Nanobody variants against Photorhabdus MsrB

A tryptophan is the most distinctive residue of this site on the peptide methionine sulfoxide reductase MsrB from Photorhabdus laumondii subsp. laumondii. It lies in a loop and shares the site with two consecutive prolines, two cysteines, two arginines and several histidines.

The target sequence: MAKHPEVSLYKELTDIQRHVTQNAGTEPPFSGKLLHNKKSGVYHCLCCEQPLFMSGTKFDSGCGWPSFYQPATHDAVQYLDDDSHNMHRIEVRCGHCNAHLGHVFPDGPQPTGERFCINSAALSFTDENTGEKTVG

The starting binder, a 118-residue nanobody: QWQLVESGGGLVQAGGSLRLSCTASGFTEGDQPNGWYRQTAGNEREWVAFIYDDGLTLYADSVKGRFTISRDNAKNTVYLQMNSLKPEDTAVYYCATVDIAVGRVSSWGQGTPVTVSS

The two are predicted to dock like this:
Amino acid sequence: MAKHPEVSLYKELTDIQRHVTQNAGTEPPFSGKLLHNKKSGVYHCLCCEQPLFMSGTKFDSGCGWPSFYQPATHDAVQYLDDDSHNMHRIEVRCGHCNAHLGHVFPDGPQPTGERFCINSAALSFTDENTGEKTVG
Amino acid sequence: QWQLVESGGGLVQAGGSLRLSCTASGFTEGDQPNGWYRQTAGNEREWVAFIYDDGLTLYADSVKGRFTISRDNAKNTVYLQMNSLKPEDTAVYYCATVDIAVGRVSSWGQGTPVTVSS
Repeated sequence: MAKHPEVSLYKELTDIQRHVTQNAGTEPPFSGKLLHNKKSGVYHCLCCEQPLFMSGTKFDSGCGWPSFYQPATHDAVQYLDDDSHNMHRIEVRCGHCNAHLGHVFPDGPQPTGERFCINSAALSFTDENTGEKTVG
Repeated sequence: QWQLVESGGGLVQAGGSLRLSCTASGFTEGDQPNGWYRQTAGNEREWVAFIYDDGLTLYADSVKGRFTISRDNAKNTVYLQMNSLKPEDTAVYYCATVDIAVGRVSSWGQGTPVTVSS
């Protein structure tokens, strides 16, 4: 079966959001609205609103995509082998709706040593102080 | 050895058009330019347009409908057609080679200034 999610909870995805969540694409570097977001809160799956990452695990990797060192919970994400482009990578998908999120690499900071390199276009963010939502 | 060279910038009145070109010089094994960025004074460089290997194109919201990215693989060249230009499009425009699989910008061009007068 296709690796792309068949369910979208939103009627109108932008071209970037559709490319990422439905076609397992990678957004252009430095294009993401959430890349430089430093507010405290929760990053959710754009497609199903599953909590995926907490702001406290976000760090500046310098790579042009939002980076986190661990998911919000053990079951928030799922992992698939990705041997495309003559590379071995681990794809990360939403654990609830299977939307493509990005990849995880073993070059991250303590405590996990992992870098979850996540497309901003796959996320939304809820500010814990104001409740304001930002779409990535 | 390998270098991206932009051309086509200049001064233009609002409502006008410019076409930017970016050519990779030297030997390249499939590392063709594929993205355009721009930078205004005092601000971070921002993404403008991107073209994927399969021909899919994406644009920043601020330029969608006015700008078109295209490429000529035989010439290792990427283009940016800029129509209906506005003063807020004034910036230094940079092309880039982005390796999507590795997740890095492999090369930046030197930049070509574009000034749109009101």

Residues are numbered sequentially along each chain, not by an antibody scheme. Every interface here is a computed model, and the effects on binding are predicted from those models, not measured. Each mutant is made from, and compared with, the best design so far, called the incumbent.

Following L56A+A101V, the complex is predicted to be less stable. In the incumbent, CDR2 residue L56 rests against target H19, while CDR3 residue A101 touches target H85 and makes a backbone hydrogen bond to target R89. The mutant yields no reliable pose, so its contacts cannot show which edit is responsible.

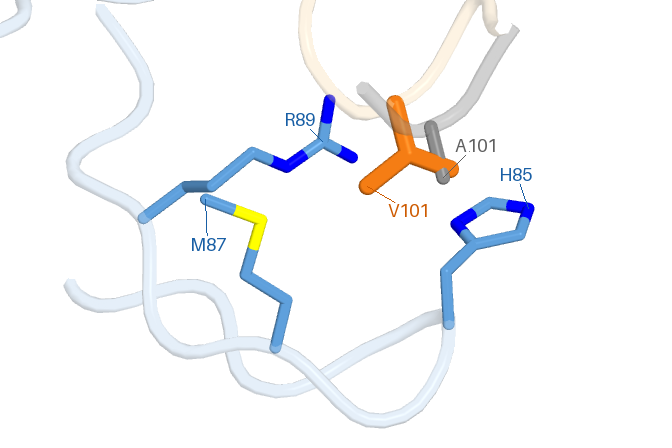
Binder edit A101V, with the old side chain gray, the new one orange, and target H85, M87 and R89 blue. Each close-up shows one of several predicted models, with close polar atoms joined by dashes; the text goes by what most predictions agree on, which may be fewer bonds.

Where P33W is made, predicted affinity climbs sharply. The CDR1 proline has no steady partner, whereas the tryptophan reaches target T26. Binder D31 and D53 pick up target H85 and binder F50 gains target P29, while binder L58, I100 and A101 each lose a contact. The large ring probably fills a gap and resettles the interface. This mutant becomes the incumbent.

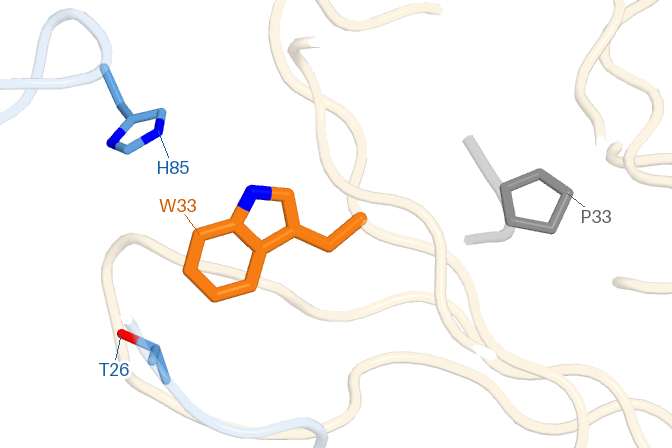
Binder edit P33W near target T26 and H85, with the old binder laid onto the new pose.

The short version for F50W: likely worse binding. Either ring at this CDR2 position lies against target P28 and P29, but the mutant loses the hydrogen bond from binder Y52 to target H19, along with the contacts of binder W47 with target I16 and binder D31 with target H85. The extra bulk may displace its neighbours without adding a partner.

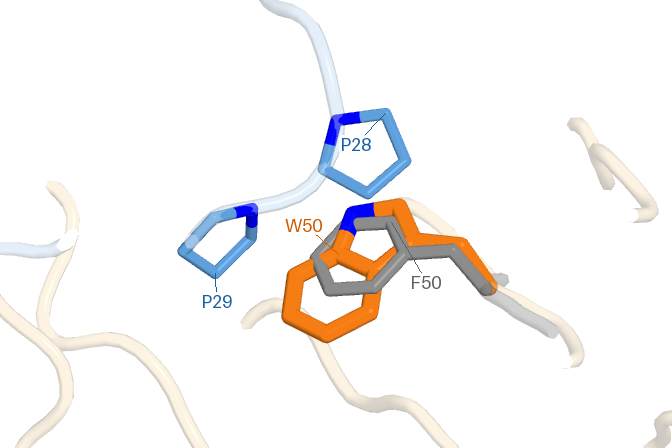
Binder edit F50W beside target P28 and P29.

With Y52N+V105I, the modelled complex seems far more loosely bound. Binder Y52 leans on target H19 and hydrogen bonds to it and to the backbone of target T26. The shorter asparagine keeps none of this. Isoleucine at binder 105 retains valine's contacts with target P29 and F30, so the lost tyrosine is the likelier cause, though the edits are not separated.

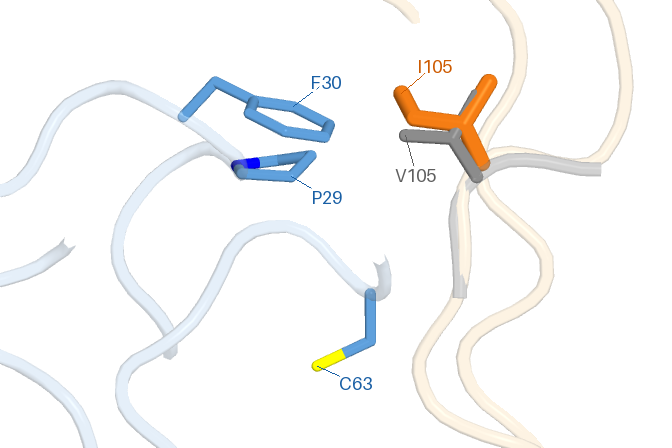
Binder edit V105I with target P29, F30 and C63.

For D53H+R104L, computed affinity worsens. Histidine gives up the hydrogen bond from binder D53 to target H85. Leucine keeps binder R104's contact with target C63 but loses its salt bridge to target D107 and its hydrogen bond to the target S61 backbone. Removing a positive charge near target R115 apparently does not repay these polar losses.

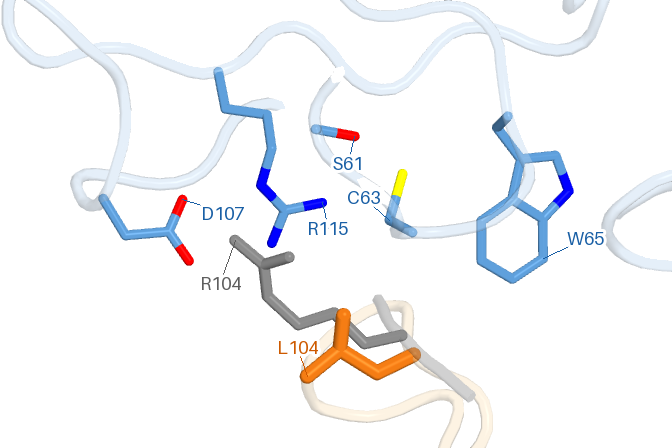
Binder edit R104L among target S61, C63, W65, D107 and R115.

Following I100L, the complex is predicted to be about equally stable. Both side chains sit against target H85 and M87, suggesting that this CDR3 position tolerates a change of branching when size and hydrophobicity are kept. The incumbent retains I100.

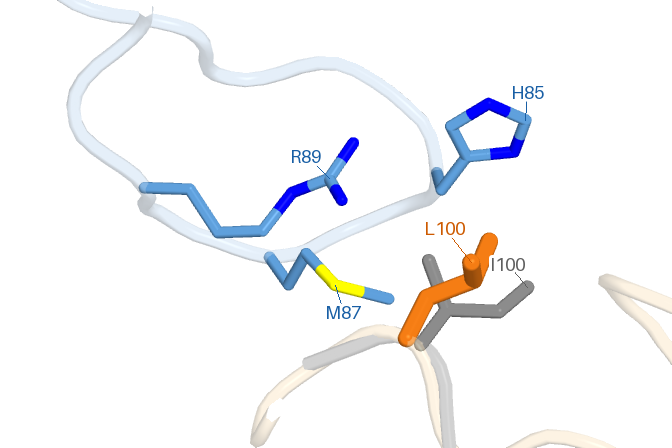
Binder edit I100L with target H85, M87 and R89.

Where V105F is made, modelled affinity slips. The phenylalanine meets target P29 and F30, just as valine does. Binder R104 gains a contact with target R115, and binder D31 loses target H85. The ring finds no new partner and may be more than this spot comfortably holds.

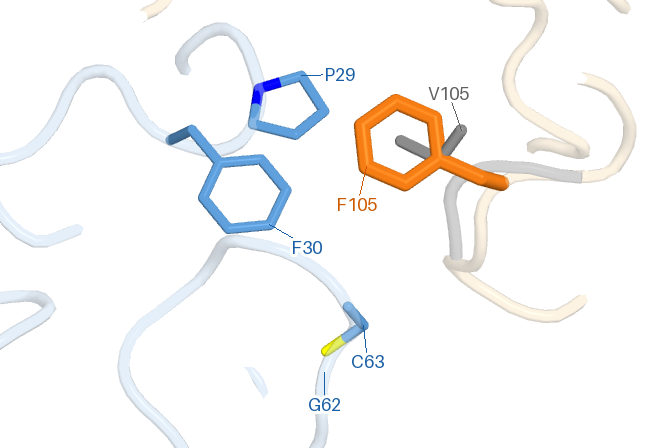
Binder edit V105F with target P29, F30, G62 and C63.

The short version for W33P+Y52F: much worse predicted binding. No dependable pose emerges. The edits remove the binder ring that covers target T26 and the hydroxyl that can hydrogen bond to target H19 and the T26 backbone. This mutant differs only by Y52F from the starting design, which does have a pose, so that hydroxyl probably helps seat the binder.

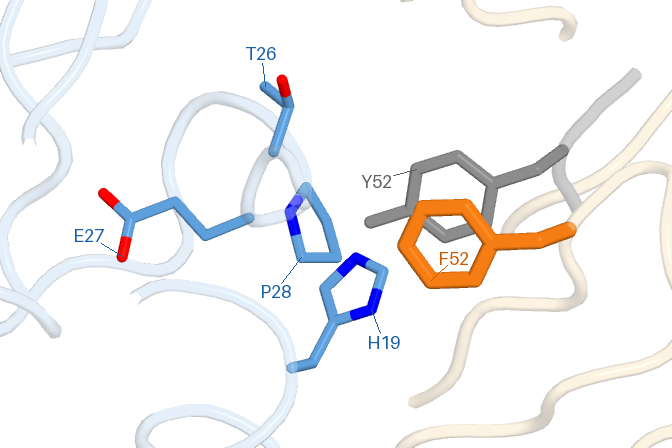
Binder edit Y52F with target H19, T26, E27 and P28.

With F50I+G103L, the modelled complex seems more tightly bound. Binder G103 offers only a backbone hydrogen bond to target R115. Leucine keeps it and nestles among target W65, H103, F105 and C117, a largely aromatic pocket suited to a nonpolar side chain. Binder I50 holds target P28 but releases P29, and binder I100 gains a backbone hydrogen bond to target R89. Filling the pocket plausibly explains the gain, though neither edit is tested alone. Both pass into the incumbent.

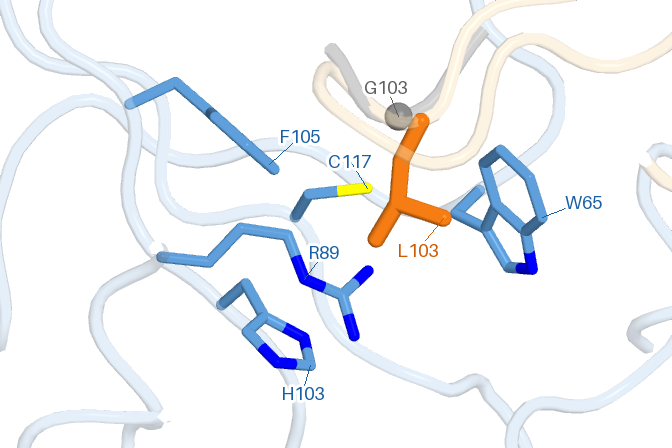
Binder edit G103L among target W65, R89, H103, F105 and C117.

For A101R+L103D, predicted affinity falls. Arginine touches target M87, as alanine does. Aspartate stays in the pocket, forming a salt bridge with target R89 and a hydrogen bond with target H103. These look attractive, but may not cover the cost of stripping water from a charge among aromatic rings. The arginine could also contribute.

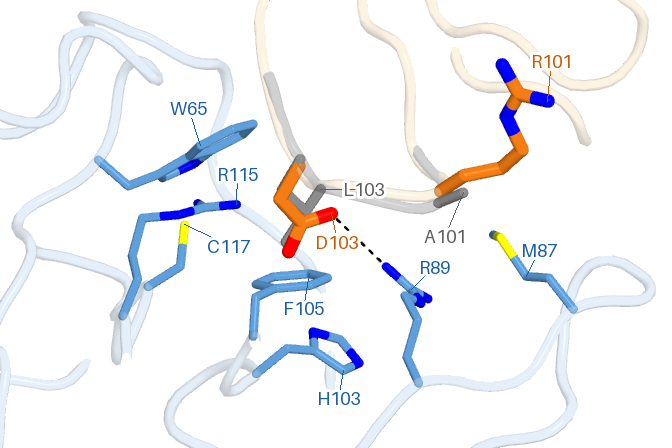
Binder edits A101R+L103D with target W65, M87, R89, H103, F105, R115 and C117.

Following E29V+S106A, the computed complex is more stable. Neither binder position has a steady target contact before or after. Elsewhere, binder V98 gains target W65, binder R104 settles against target R115, and binder V105 forms a backbone-to-backbone hydrogen bond with target C63. The effect appears indirect, perhaps through loop shape, and cannot be assigned to either edit. The incumbent takes both.

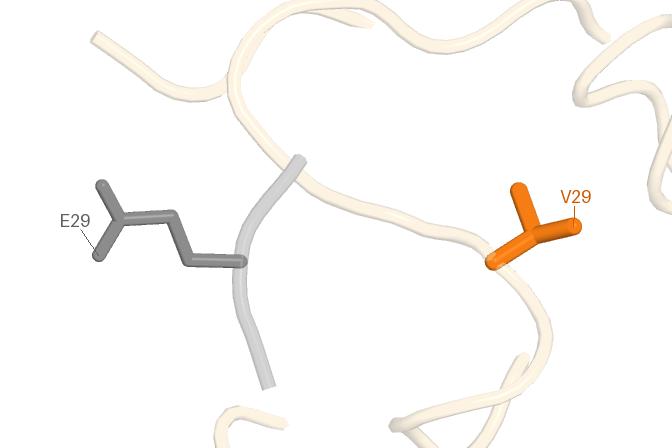
Binder edit E29V, with the old binder laid onto the new pose and no target residue near enough to draw.

Where W33N is made, expected affinity slips. In the incumbent, binder W33 spans target T26 and W65, and asparagine holds neither. The backbone bond from binder V105 to target C63 also goes. Renewed contacts with target I16 and H19 apparently fail to compensate, which supports a need for a broad side chain here.

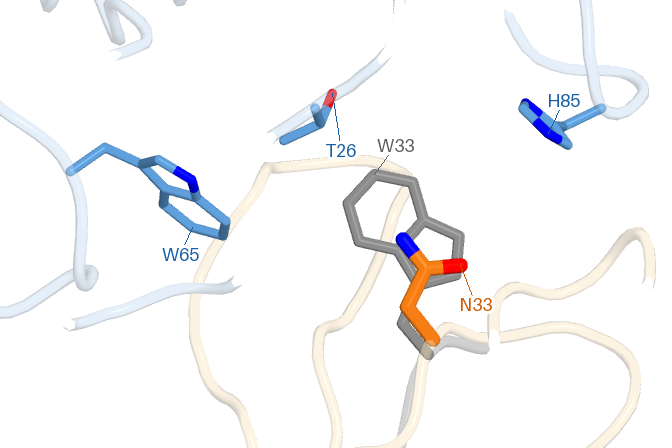
Binder edit W33N with target T26, W65 and H85.

The short version for D53G+A101I: far worse predicted binding. Glycine drops binder D53's hydrogen bond to target H85, while isoleucine merely keeps alanine's contact with target M87. Binder I100 also loses target H85 and binder W33 loses target W65, as contacts grow at target I16 and H19. The binder may be tilting toward those helical residues, through either edit or both.

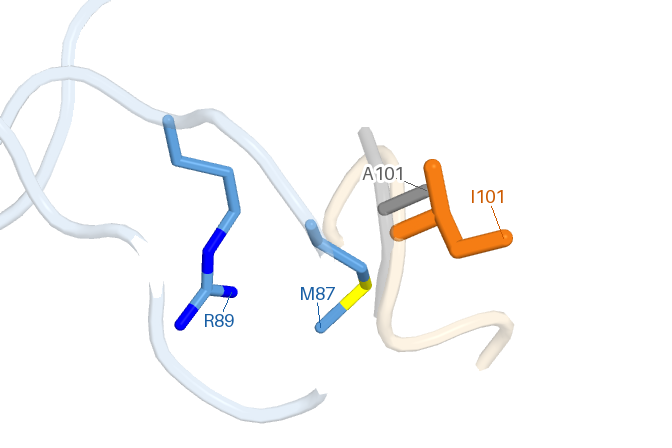
Binder edit A101I beside target M87 and R89.

With Q32H+V102T, the modelled complex seems more loosely bound. Binder 32 has no steady partner in either form, and binder 102 keeps its backbone hydrogen bond to target R115. The bond between binder V105 and target C63 disappears, but contacts at the edited positions do not explain the decline.

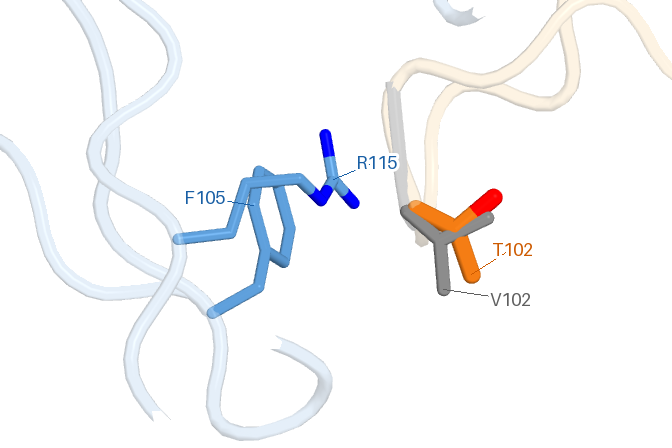
Binder edit V102T beside target F105 and R115.

For I100R+L103D, computed affinity worsens greatly. Arginine keeps isoleucine's contacts and adds a hydrogen bond to target H85. Aspartate pairs with target R89 but loses target H103 and C117, and binder W33 parts from target W65. Placing two charges where nonpolar side chains sit probably costs more than the new polar bonds return.

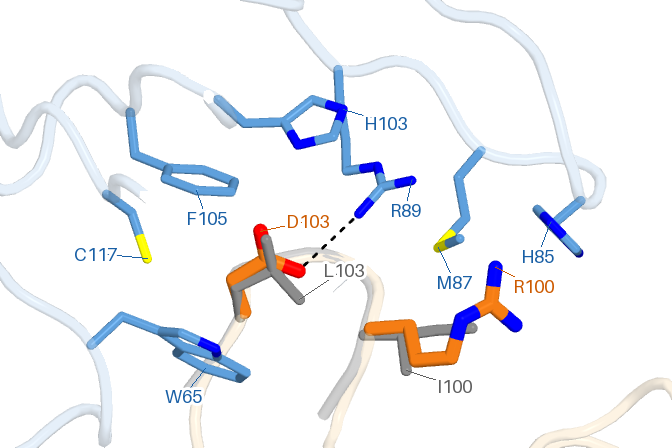
Binder edits I100R+L103D with target W65, H85, M87, R89, H103, F105 and C117.

Following L103D+V105I, the complex is predicted to be less stable. Aspartate again trades target H103 and C117 for a salt bridge with target R89. Isoleucine stays on target P29 and F30 but lacks valine's backbone bond to target C63. Either loss could matter, and the incumbent stands.

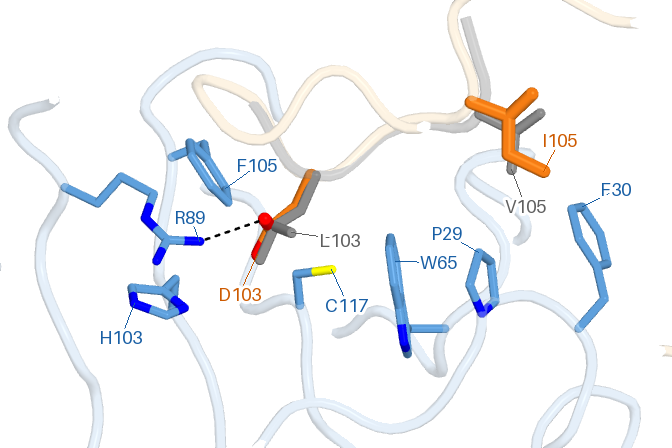
Binder edits L103D+V105I with target P29, F30, W65, R89, H103, F105 and C117.

The best design overall carries E29V+P33W+F50I+G103L+S106A. Its interface is modelled with confidence, and it is predicted to bind far better than the start.

Its sequence: QWQLVESGGGLVQAGGSLRLSCTASGFTVGDQWNGWYRQTAGNEREWVAIIYDDGLTLYADSVKGRFTISRDNAKNTVYLQMNSLKPEDTAVYYCATVDIAVLRVASWGQGTPVTVSS

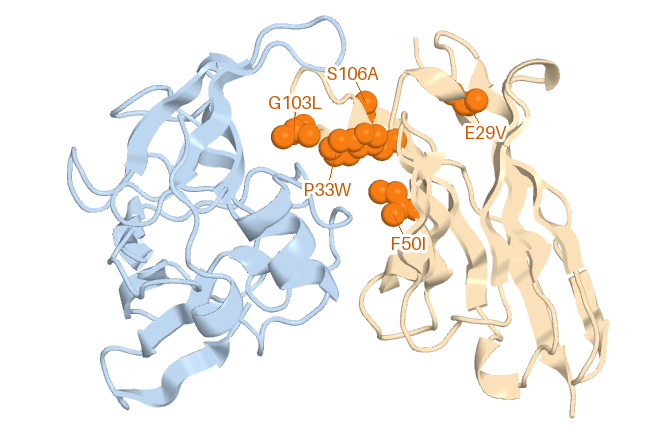
The whole final complex, with the target pale blue, the binder pale orange, and side chains that differ from the start as orange spheres.

The predictions favor a binder that surrounds target W65 with nonpolar side chains: tryptophan at 33, valine at 98 and leucine at 103. Binder W33 has the firmest support, from single edits. Target P28, P29 and F30 are covered by binder I50 and V105, helped by framework residues Y37, W47, L58 and W108. Isoleucine or leucine at binder 100 suits target H85 and M87, and binder V29 and A106 are favored as a pair despite lacking steady contacts.

The favored polar anchors are binder Y52 for the target T26 backbone, binder D53 for target H85 and binder R104 for target D107, alongside CDR3 backbone bonds to target C63, R89 and R115. The predictions argue against a small residue at binder 33, tryptophan at 50 and phenylalanine at 105. On the weaker evidence of paired edits, they also discourage removing the polar anchors, enlarging binder A101, or putting charge at binder 100 or 103, even where it brings a new hydrogen bond or salt bridge.